The starting design was a 123-residue nanobody directed at an S1 motif domain-containing protein from a viral metagenome. Each verdict on binding here comes from a calculation on a modelled structure, and nothing was measured.

Target sequence: MSLQNVFYPSIIDYIQELFPNEVNAHADINTILLEKVKNSIGDKCSKEGYIKKESIKLIDRSIGKIVSSHFNGNIIFNLKLEVDICNVTEGNIIKCKVAGINKVGIMCEKKPLIIVLSKIYHEHNLEKFESIQIGDIIDVEVICSRFEYNDNEINVVGKLLDI

Starting nanobody: QVQLVESGGGLVQAGGSLRLSCAASGRSISRYPMAWFRQAPGKEREFVAAVSYTGYTKYADSVKGRFTISRDNAKNTVFLQMNSLKPEDTAVYYCAATTFRPSLRFPELYEYWGQGTQVTVSS

This is the structural model for those sequences.
């Protein structure tokens, strides 16, 4: 229900291109591909959500194919990756730690989530809302989330869970 | 405690450039994330750009590559360089500050606001 871990394992397809000189290195191709993938998509948002860099594992790859683009002779690999992805949706309950308070609201952090609770949404609960202090552990219901490709965080608007 | 005053708006033809300034007073902005928002008539205020106190920048997709946010802590001023302006950039531009992270795109999470400066882009 309220989860400490906001990451879920997923299998994704990914296309990685290598230059010929990268292929000609004496290092294992799988090692080079994995390092390139980690640097390209790790600790950033994909279309599906935030990908934890250290979770990325290469499950399988195609035989490399030369790109017919005539400029570079690059080699394309179709990869199957196992990754941990974070994405939250409306109604999810998140347990998080209060990291900041100002006159307009409360900010909580649970990497990669930045969760903000607006005072405007808590006017009928104002006494409880204003009793919250930095360092408190609170339960937050997601109202909405937003991220864009390559963001290093997911922005969440939440509300205190009323019981 | 923080007062923000925008300047540099005006009328400009499409394809032109403007540089907006946000002068802060009452407190140094060196520790505050700063942002620009804009509001066209009849529309909600929308995020344009932000800069963290460490210099990390973030832009709305609609302005990425055309606008540049920067800060001059010695002058207690934040700037928005706007290039390749389009009629859809016409709006009142507001400077804002918060102690929350600068990547926040929600205007209700900014504590301090300037009065705004009008930018009008003619076709």
């Amino acid at each position: 229900m309220s989860l400490q871990n906001v990451f879920y394992p997923s299998i994704i397809d990914y296309i990685q291109e290598l230059f010929p000189n990268e292929v000609n290195a004496h290092a294992d191709i799988n090692t080079i591909l994995l390092e390139k993938v980690k640097n390209s998509i790790g600790d950033k948002c994909s279309k599906e959500g935030y990908i934890k860099k250290e979770s990325i594992k290469l499950i399988d790859r195609s035989i490399g194919k030369i790109v017919s683009s005539h400029f570079n002779g690059n080699i394309i690999f179709n990869l199957k990756l196992e990754v941990d992805i974070c994405n939250v949706t409306e109604g999810n309950i998140i347990k998080c730690k209060v990291a900041g308070i100002n006159k307009v609201g409360i900010m909580c952090e649970k990497k990669p989530l930045i969760i903000v609770l607006s005072k405007i949404y808590h006017e009928h609960n104002l006494e409880k809302f204003e009793s919250i202090q930095i360092g408190d552990i609170i339960d937050v219901e997601v109202i909405c989330s937003r991220f864009e490709y390559n963001d290093n965080e997911i922005n969440v608007v939440g509300k205190l869970l009323d019981i | 405690q923080v007062q923000l005053v925008e300047s540099g708006g005006g009328l400009v033809q499409a394809g032109g450039s403007l540089r907006l300034s946000c002068a802060a007073s009452g407190r140094s902005i060196s520790r505050y994330p700063m942002a620009w928002f804009r509001q066209a008539p009849g529309k909600e205020r929308e995020f344009v750009a932000a800069v963290s106190y460490t210099g990390y920048t973030k832009y709305a997709d609609s302005v990425k590559g055309r606008f540049t946010i920067s800060r001059d802590n010695a002058k207690n001023t934040v700037f928005l360089q706007m290039n390749s302006l389009k009629p859809e950039d016409t709006a009142v531009y507001y400077c804002a500050a918060t102690t929350f992270r600068p990547s926040l795109r929600f205007p209700e999470l900014y504590e301090y606001w300037g009065q705004g400066t009008q930018v009008t882009v003619s076709s």

Both chains are numbered sequentially, without an antibody numbering scheme. The binder lay across the target's strands and neighbouring loops, mainly through CDR3. Its Phe100 rested on target Asn102, Gly105, Ile106 and Met107, its Leu104 and Leu109 on Val116, and its Phe106 on Val157. Binder Lys58, Arg101 and Arg105 formed salt bridges with acidic target residues.

## F100S

Carrying F100S, the binder was predicted to attach less firmly than the starting design. The mutant could not be placed reliably on the target. Serine probably left bare the surface that the ring had covered, from target Asn102 to Met107.

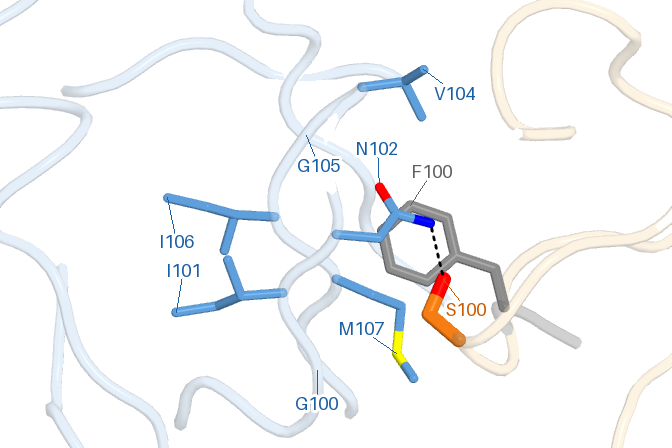
F100S beside target Asn102, Gly105, Ile106 and Met107, with the old side chain gray, the new one orange and target residues blue. These views use one predicted model apiece and draw its polar contacts as dashes; a bond that most other predictions lack is treated as absent in the text.

## K58A

With K58A, binding was expected to stay about level with the start. The CDR2 lysine's salt bridge to target Asp151 disappeared, while binder Leu109 gained contact with target Val104. The bridge may have been worth little, as is common for charge pairs exposed to water.

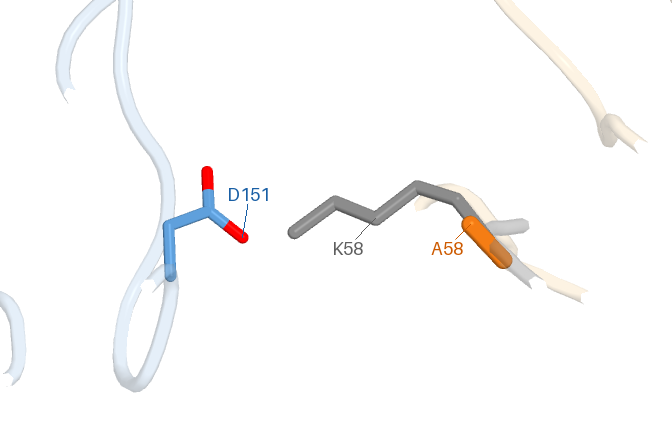
K58A beside target Asp151.

## P102G

For P102G, predicted affinity increased, and this mutant became the current lead. Neither residue at this CDR3 position touched the target consistently, and binder Ser103 lost its hydrogen bond to target Glu153. The contacts do not explain the gain, though glycine may have let the loop settle in a way proline prevented.

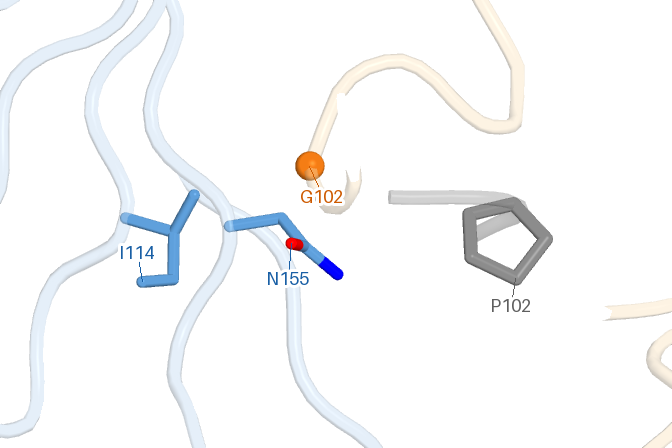
P102G near target Ile114 and Asn155, with the old binder laid onto the new pose.

## Y56L+T98Y+R105L

Carrying Y56L+T98Y+R105L, the binder was predicted to hold less firmly than the current lead. Binder Tyr56 and Thr98 had only grazed target Asp151 and Asn102, while Arg105 had lain against the like-charged target Arg146. Any relief from removing that repulsion did not show: no dependable pose emerged, and the three effects could not be separated.

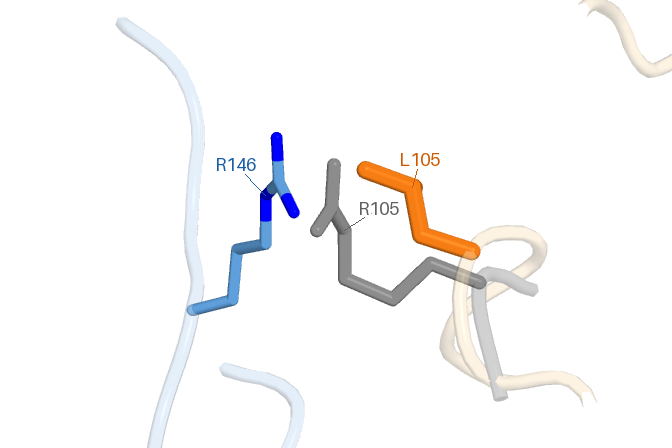
R105L beside target Arg146.

## F100D

With F100D, binding was expected to fall far below the current lead, and the model found no convincing pose. Binder Phe100 had by now also reached target Ile101 and Val116. Burying a carboxylate on this largely nonpolar patch would probably be costly.

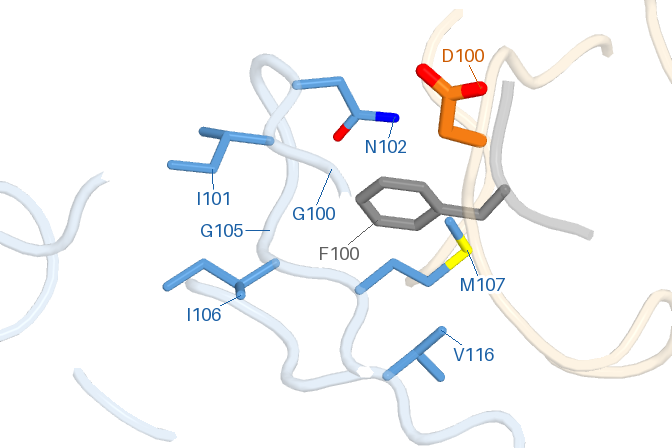
F100D beside target Ile101, Met107 and Val116, with the mutant laid onto the earlier pose.

## G102L

For G102L, computed affinity decreased relative to the current lead. Leucine added contact with target Ile114, but binder Phe100 shifted from target Gly105 toward Gly100, and binder Lys58 traded target Asp151 for Glu153. The extra packing may have come at the expense of the loop's fit.

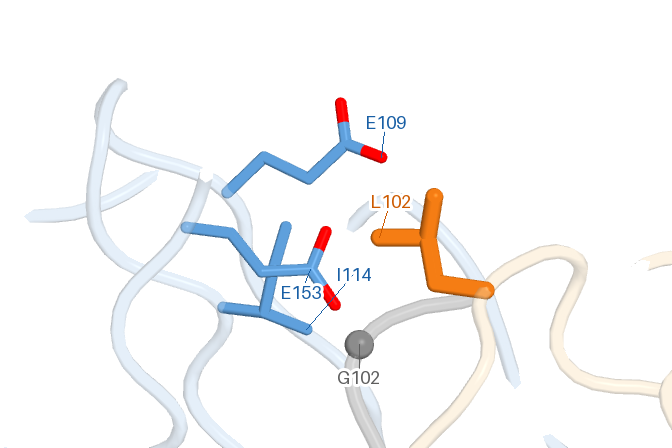
G102L near target Glu109, Ile114 and Glu153, with the old binder laid onto the new pose.

## F100W

Carrying F100W, the binder was predicted to attach much less firmly than the current lead, and its placement was uncertain. Tryptophan is aromatic but bulkier than phenylalanine, which suggests that the site around target Gly105 and Met107 selected for shape as well as hydrophobicity.

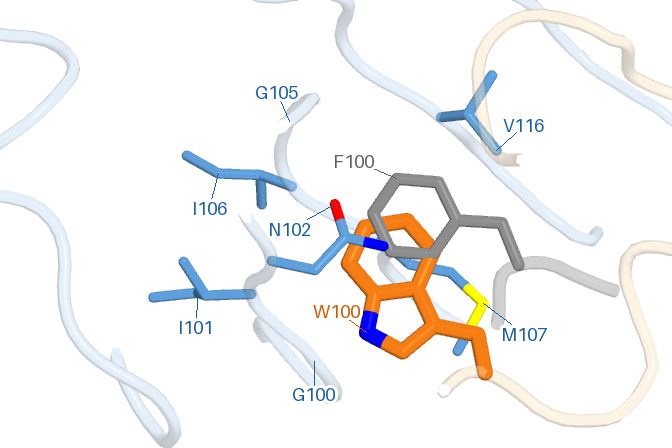
F100W beside target Asn102, Gly105, Met107 and Val116.

## E111Q

With E111Q, binding was expected to drop sharply from the current lead, and no reliable pose remained. Binder Glu111 had lain along target Asn102, Lys103 and Val104, hydrogen bonding to Asn102 and making a backbone hydrogen bond with Lys103. Glutamine is nearly the same size, so the negative charge near Lys103, or the carboxylate's ability to accept hydrogen bonds, probably mattered.

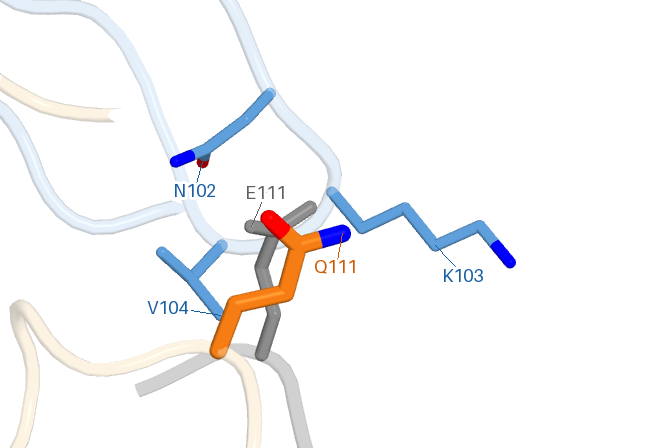
E111Q beside target Asn102, Lys103 and Val104.

## K58P

For K58P, predicted affinity was lower than the current lead's. Salt bridges to target Glu148 and Asp151 gave way to a faint contact with Asp151, although binder Tyr56 gained contacts with Asp151 and Asn152. Since alanine had been tolerated earlier, proline's constraint on the backbone is a likelier cause than the missing charge alone.

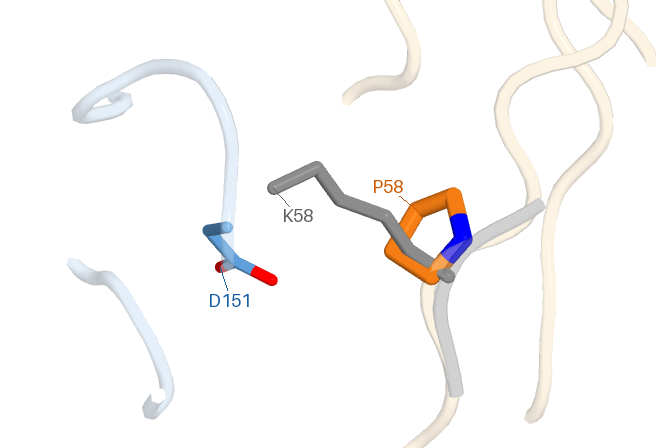
K58P beside target Asp151, with the old binder laid onto the new pose.

## F100Y+R101P+R105S

Carrying F100Y+R101P+R105S, the binder was predicted to attach far more weakly than the current lead, with no trustworthy pose. The mutations added a hydroxyl to the closely packed ring, removed binder Arg101's salt bridges to target Glu109 and Glu153, and shortened the side chain against target Arg146. Any of them could have contributed.

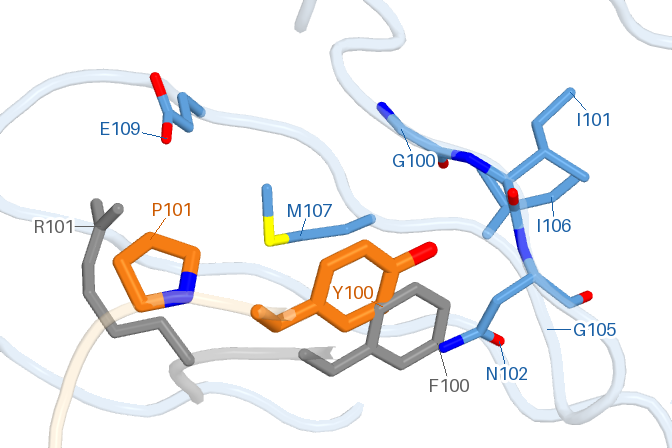
F100Y and R101P near target Gly105, Met107 and Glu109.

## G102M

With G102M, binding was expected to decrease relative to the current lead. Like leucine, methionine reached target Ile114 and was accompanied by binder Lys58 switching to target Glu153. Binder Arg105 gained a salt bridge to target Asp151, while binder Leu109 left target Ser118. Again, filling this space appeared to disturb the fit elsewhere.

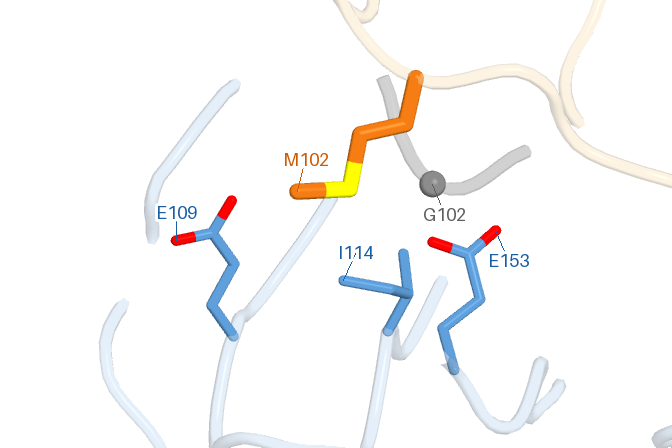
G102M near target Glu109, Ile114 and Glu153, with the old binder laid onto the new pose.

## G102S+F106L+E111R

For G102S+F106L+E111R, computed affinity fell far short of the current lead, and the pose was unresolved. The mutant replaced the loop glycine, lost the ring that lay on target Cys144 and Val157, and put a positive charge near target Lys103. The charge reversal is a plausible cause given E111Q, but it was not isolated.

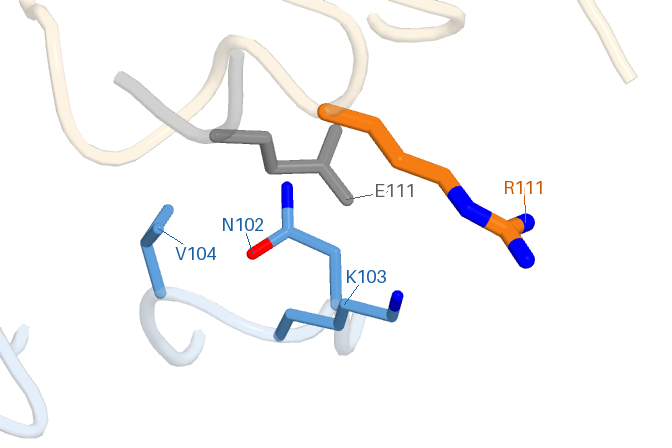
E111R beside target Asn102, Lys103 and Val104.

## L109A

Carrying L109A, the binder was predicted to attach much more firmly, and this mutant became the current lead. Leucine had pressed on target Val116 and Ser118, whereas alanine only brushed Val104 and Val116. Binder Phe106 now spread along target Cys144 to Arg146 and Asn155 to Val157, and binder Arg105 no longer showed a charge conflict with Arg146. The leucine may have been propping CDR3 away from a better fit.

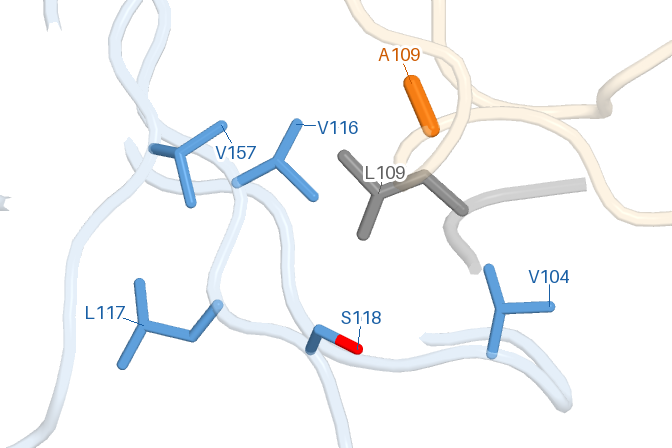
L109A near target Val104, Val116 and Ser118.

## R101Y

With R101Y, binding was expected to stay roughly level with the current lead, so the mutation was not kept. Tyrosine preserved the packing on target Met107 and replaced the salt bridge to target Glu109 with packing and a hydrogen bond. A positive charge seemed dispensable here.

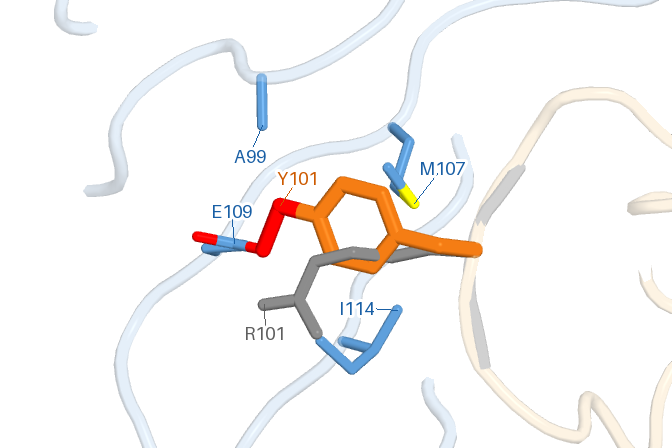
R101Y beside target Met107, Glu109 and Ile114.

## R31N+F106I+A109V

For R31N+F106I+A109V, predicted affinity decreased greatly from the current lead. Binder position 31, in CDR1, made no lasting contact either way. Binder Ile106 lost the ring's hold on target Cys144 to Arg146, and both it and binder Val109 packed on target Val116, which binder Phe100 no longer reached. Lost coverage and renewed crowding are both plausible, but neither was tested alone.

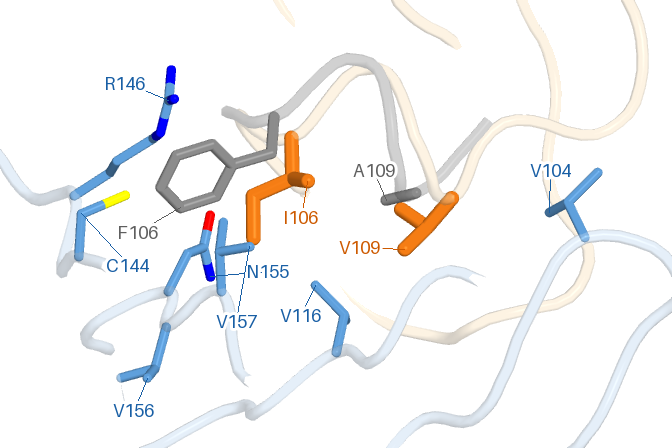
F106I and A109V near target Val116, Cys144, Arg146 and Val157.

## T99K+R105S+Y110N

Carrying T99K+R105S+Y110N, the binder was predicted to attach far less firmly than the current lead, and it could not be docked with confidence. Binder Thr99 had hydrogen bonded to target Asn102, and binder Tyr110 had just touched target Val104. Binder Arg105 had packed on target Arg146 and Glu148 and paired with Asp151, a reach that serine lacks. Which change mattered most is unknown.

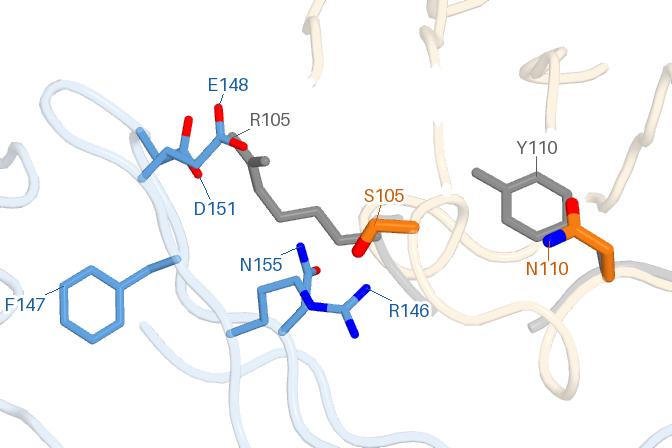
R105S and Y110N, with target Arg146, Glu148, Asp151 and Asn155 drawn.

## T99S+R101Y+S103G

With T99S+R101Y+S103G, binding was expected to increase, and the mutant replaced the current lead. Binder Ser99 kept the hydrogen bond to target Asn102, and Tyr101 engaged target Met107 and Glu109. New backbone hydrogen bonds joined binder Gly103, Leu104 and Arg105 to target Glu153, Asn155 and Arg146, respectively, while binder Lys58 and Leu104 shed some packing. R101Y alone had been neutral, so the smaller side chains may have helped the backbone approach, though neither was tried separately.

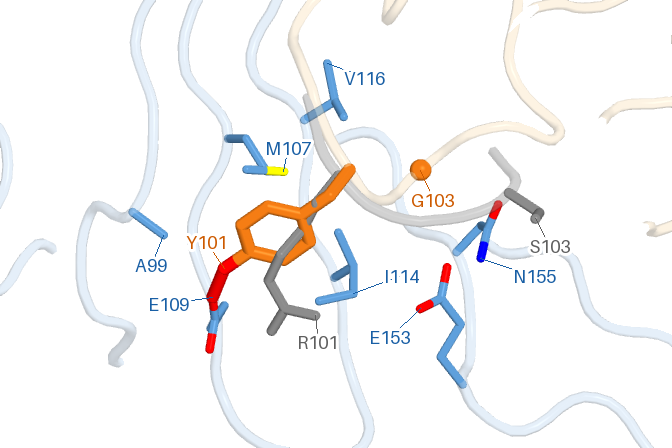
R101Y and S103G near target Met107, Glu109, Glu153 and Asn155.

## The final design

The best design carried T99S+R101Y+P102G+S103G+L109A, all in CDR3. It had a confidently modelled interface and was predicted to bind far better than the start.

Final sequence: QVQLVESGGGLVQAGGSLRLSCAASGRSISRYPMAWFRQAPGKEREFVAAVSYTGYTKYADSVKGRFTISRDNAKNTVFLQMNSLKPEDTAVYYCAATSFYGGLRFPEAYEYWGQGTQVTVSS

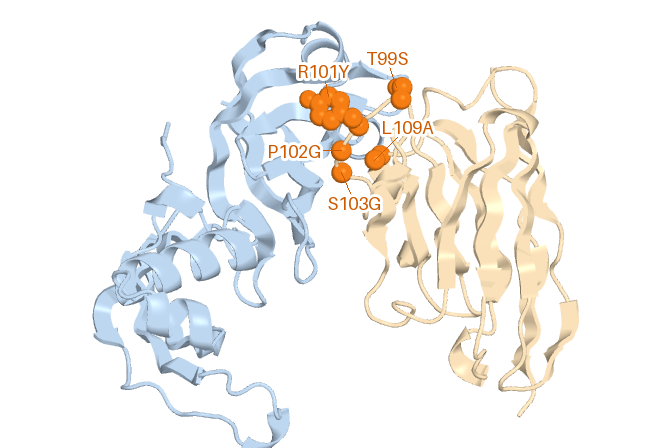
The final complex, with the target pale blue, the binder pale orange and side chains that differ from the start as orange spheres.

## What this target wants

The predictions favored phenylalanine at binder position 100, on the target patch around Gly105, Met107 and Val116, and a glutamate at 111 beside target Asn102 and Lys103. The best design also kept Phe106 across target Cys144 to Arg146 and Asn155 to Val157, and Arg105 paired with target Asp151, although those two were only ever changed alongside other mutations. Small hydroxyl side chains at binder 98 and 99 bonded to target Asn102, and either arginine or tyrosine at 101 suited target Met107 and Glu109.

Around these contacts, the predictions favored less bulk: glycine at binder 102, alanine at 109 and, less certainly, glycine at 103. They disfavored smaller, charged or larger replacements for Phe100, loss of the charge at 111, proline at 58, and long side chains at 102 or 109, even when those added packing.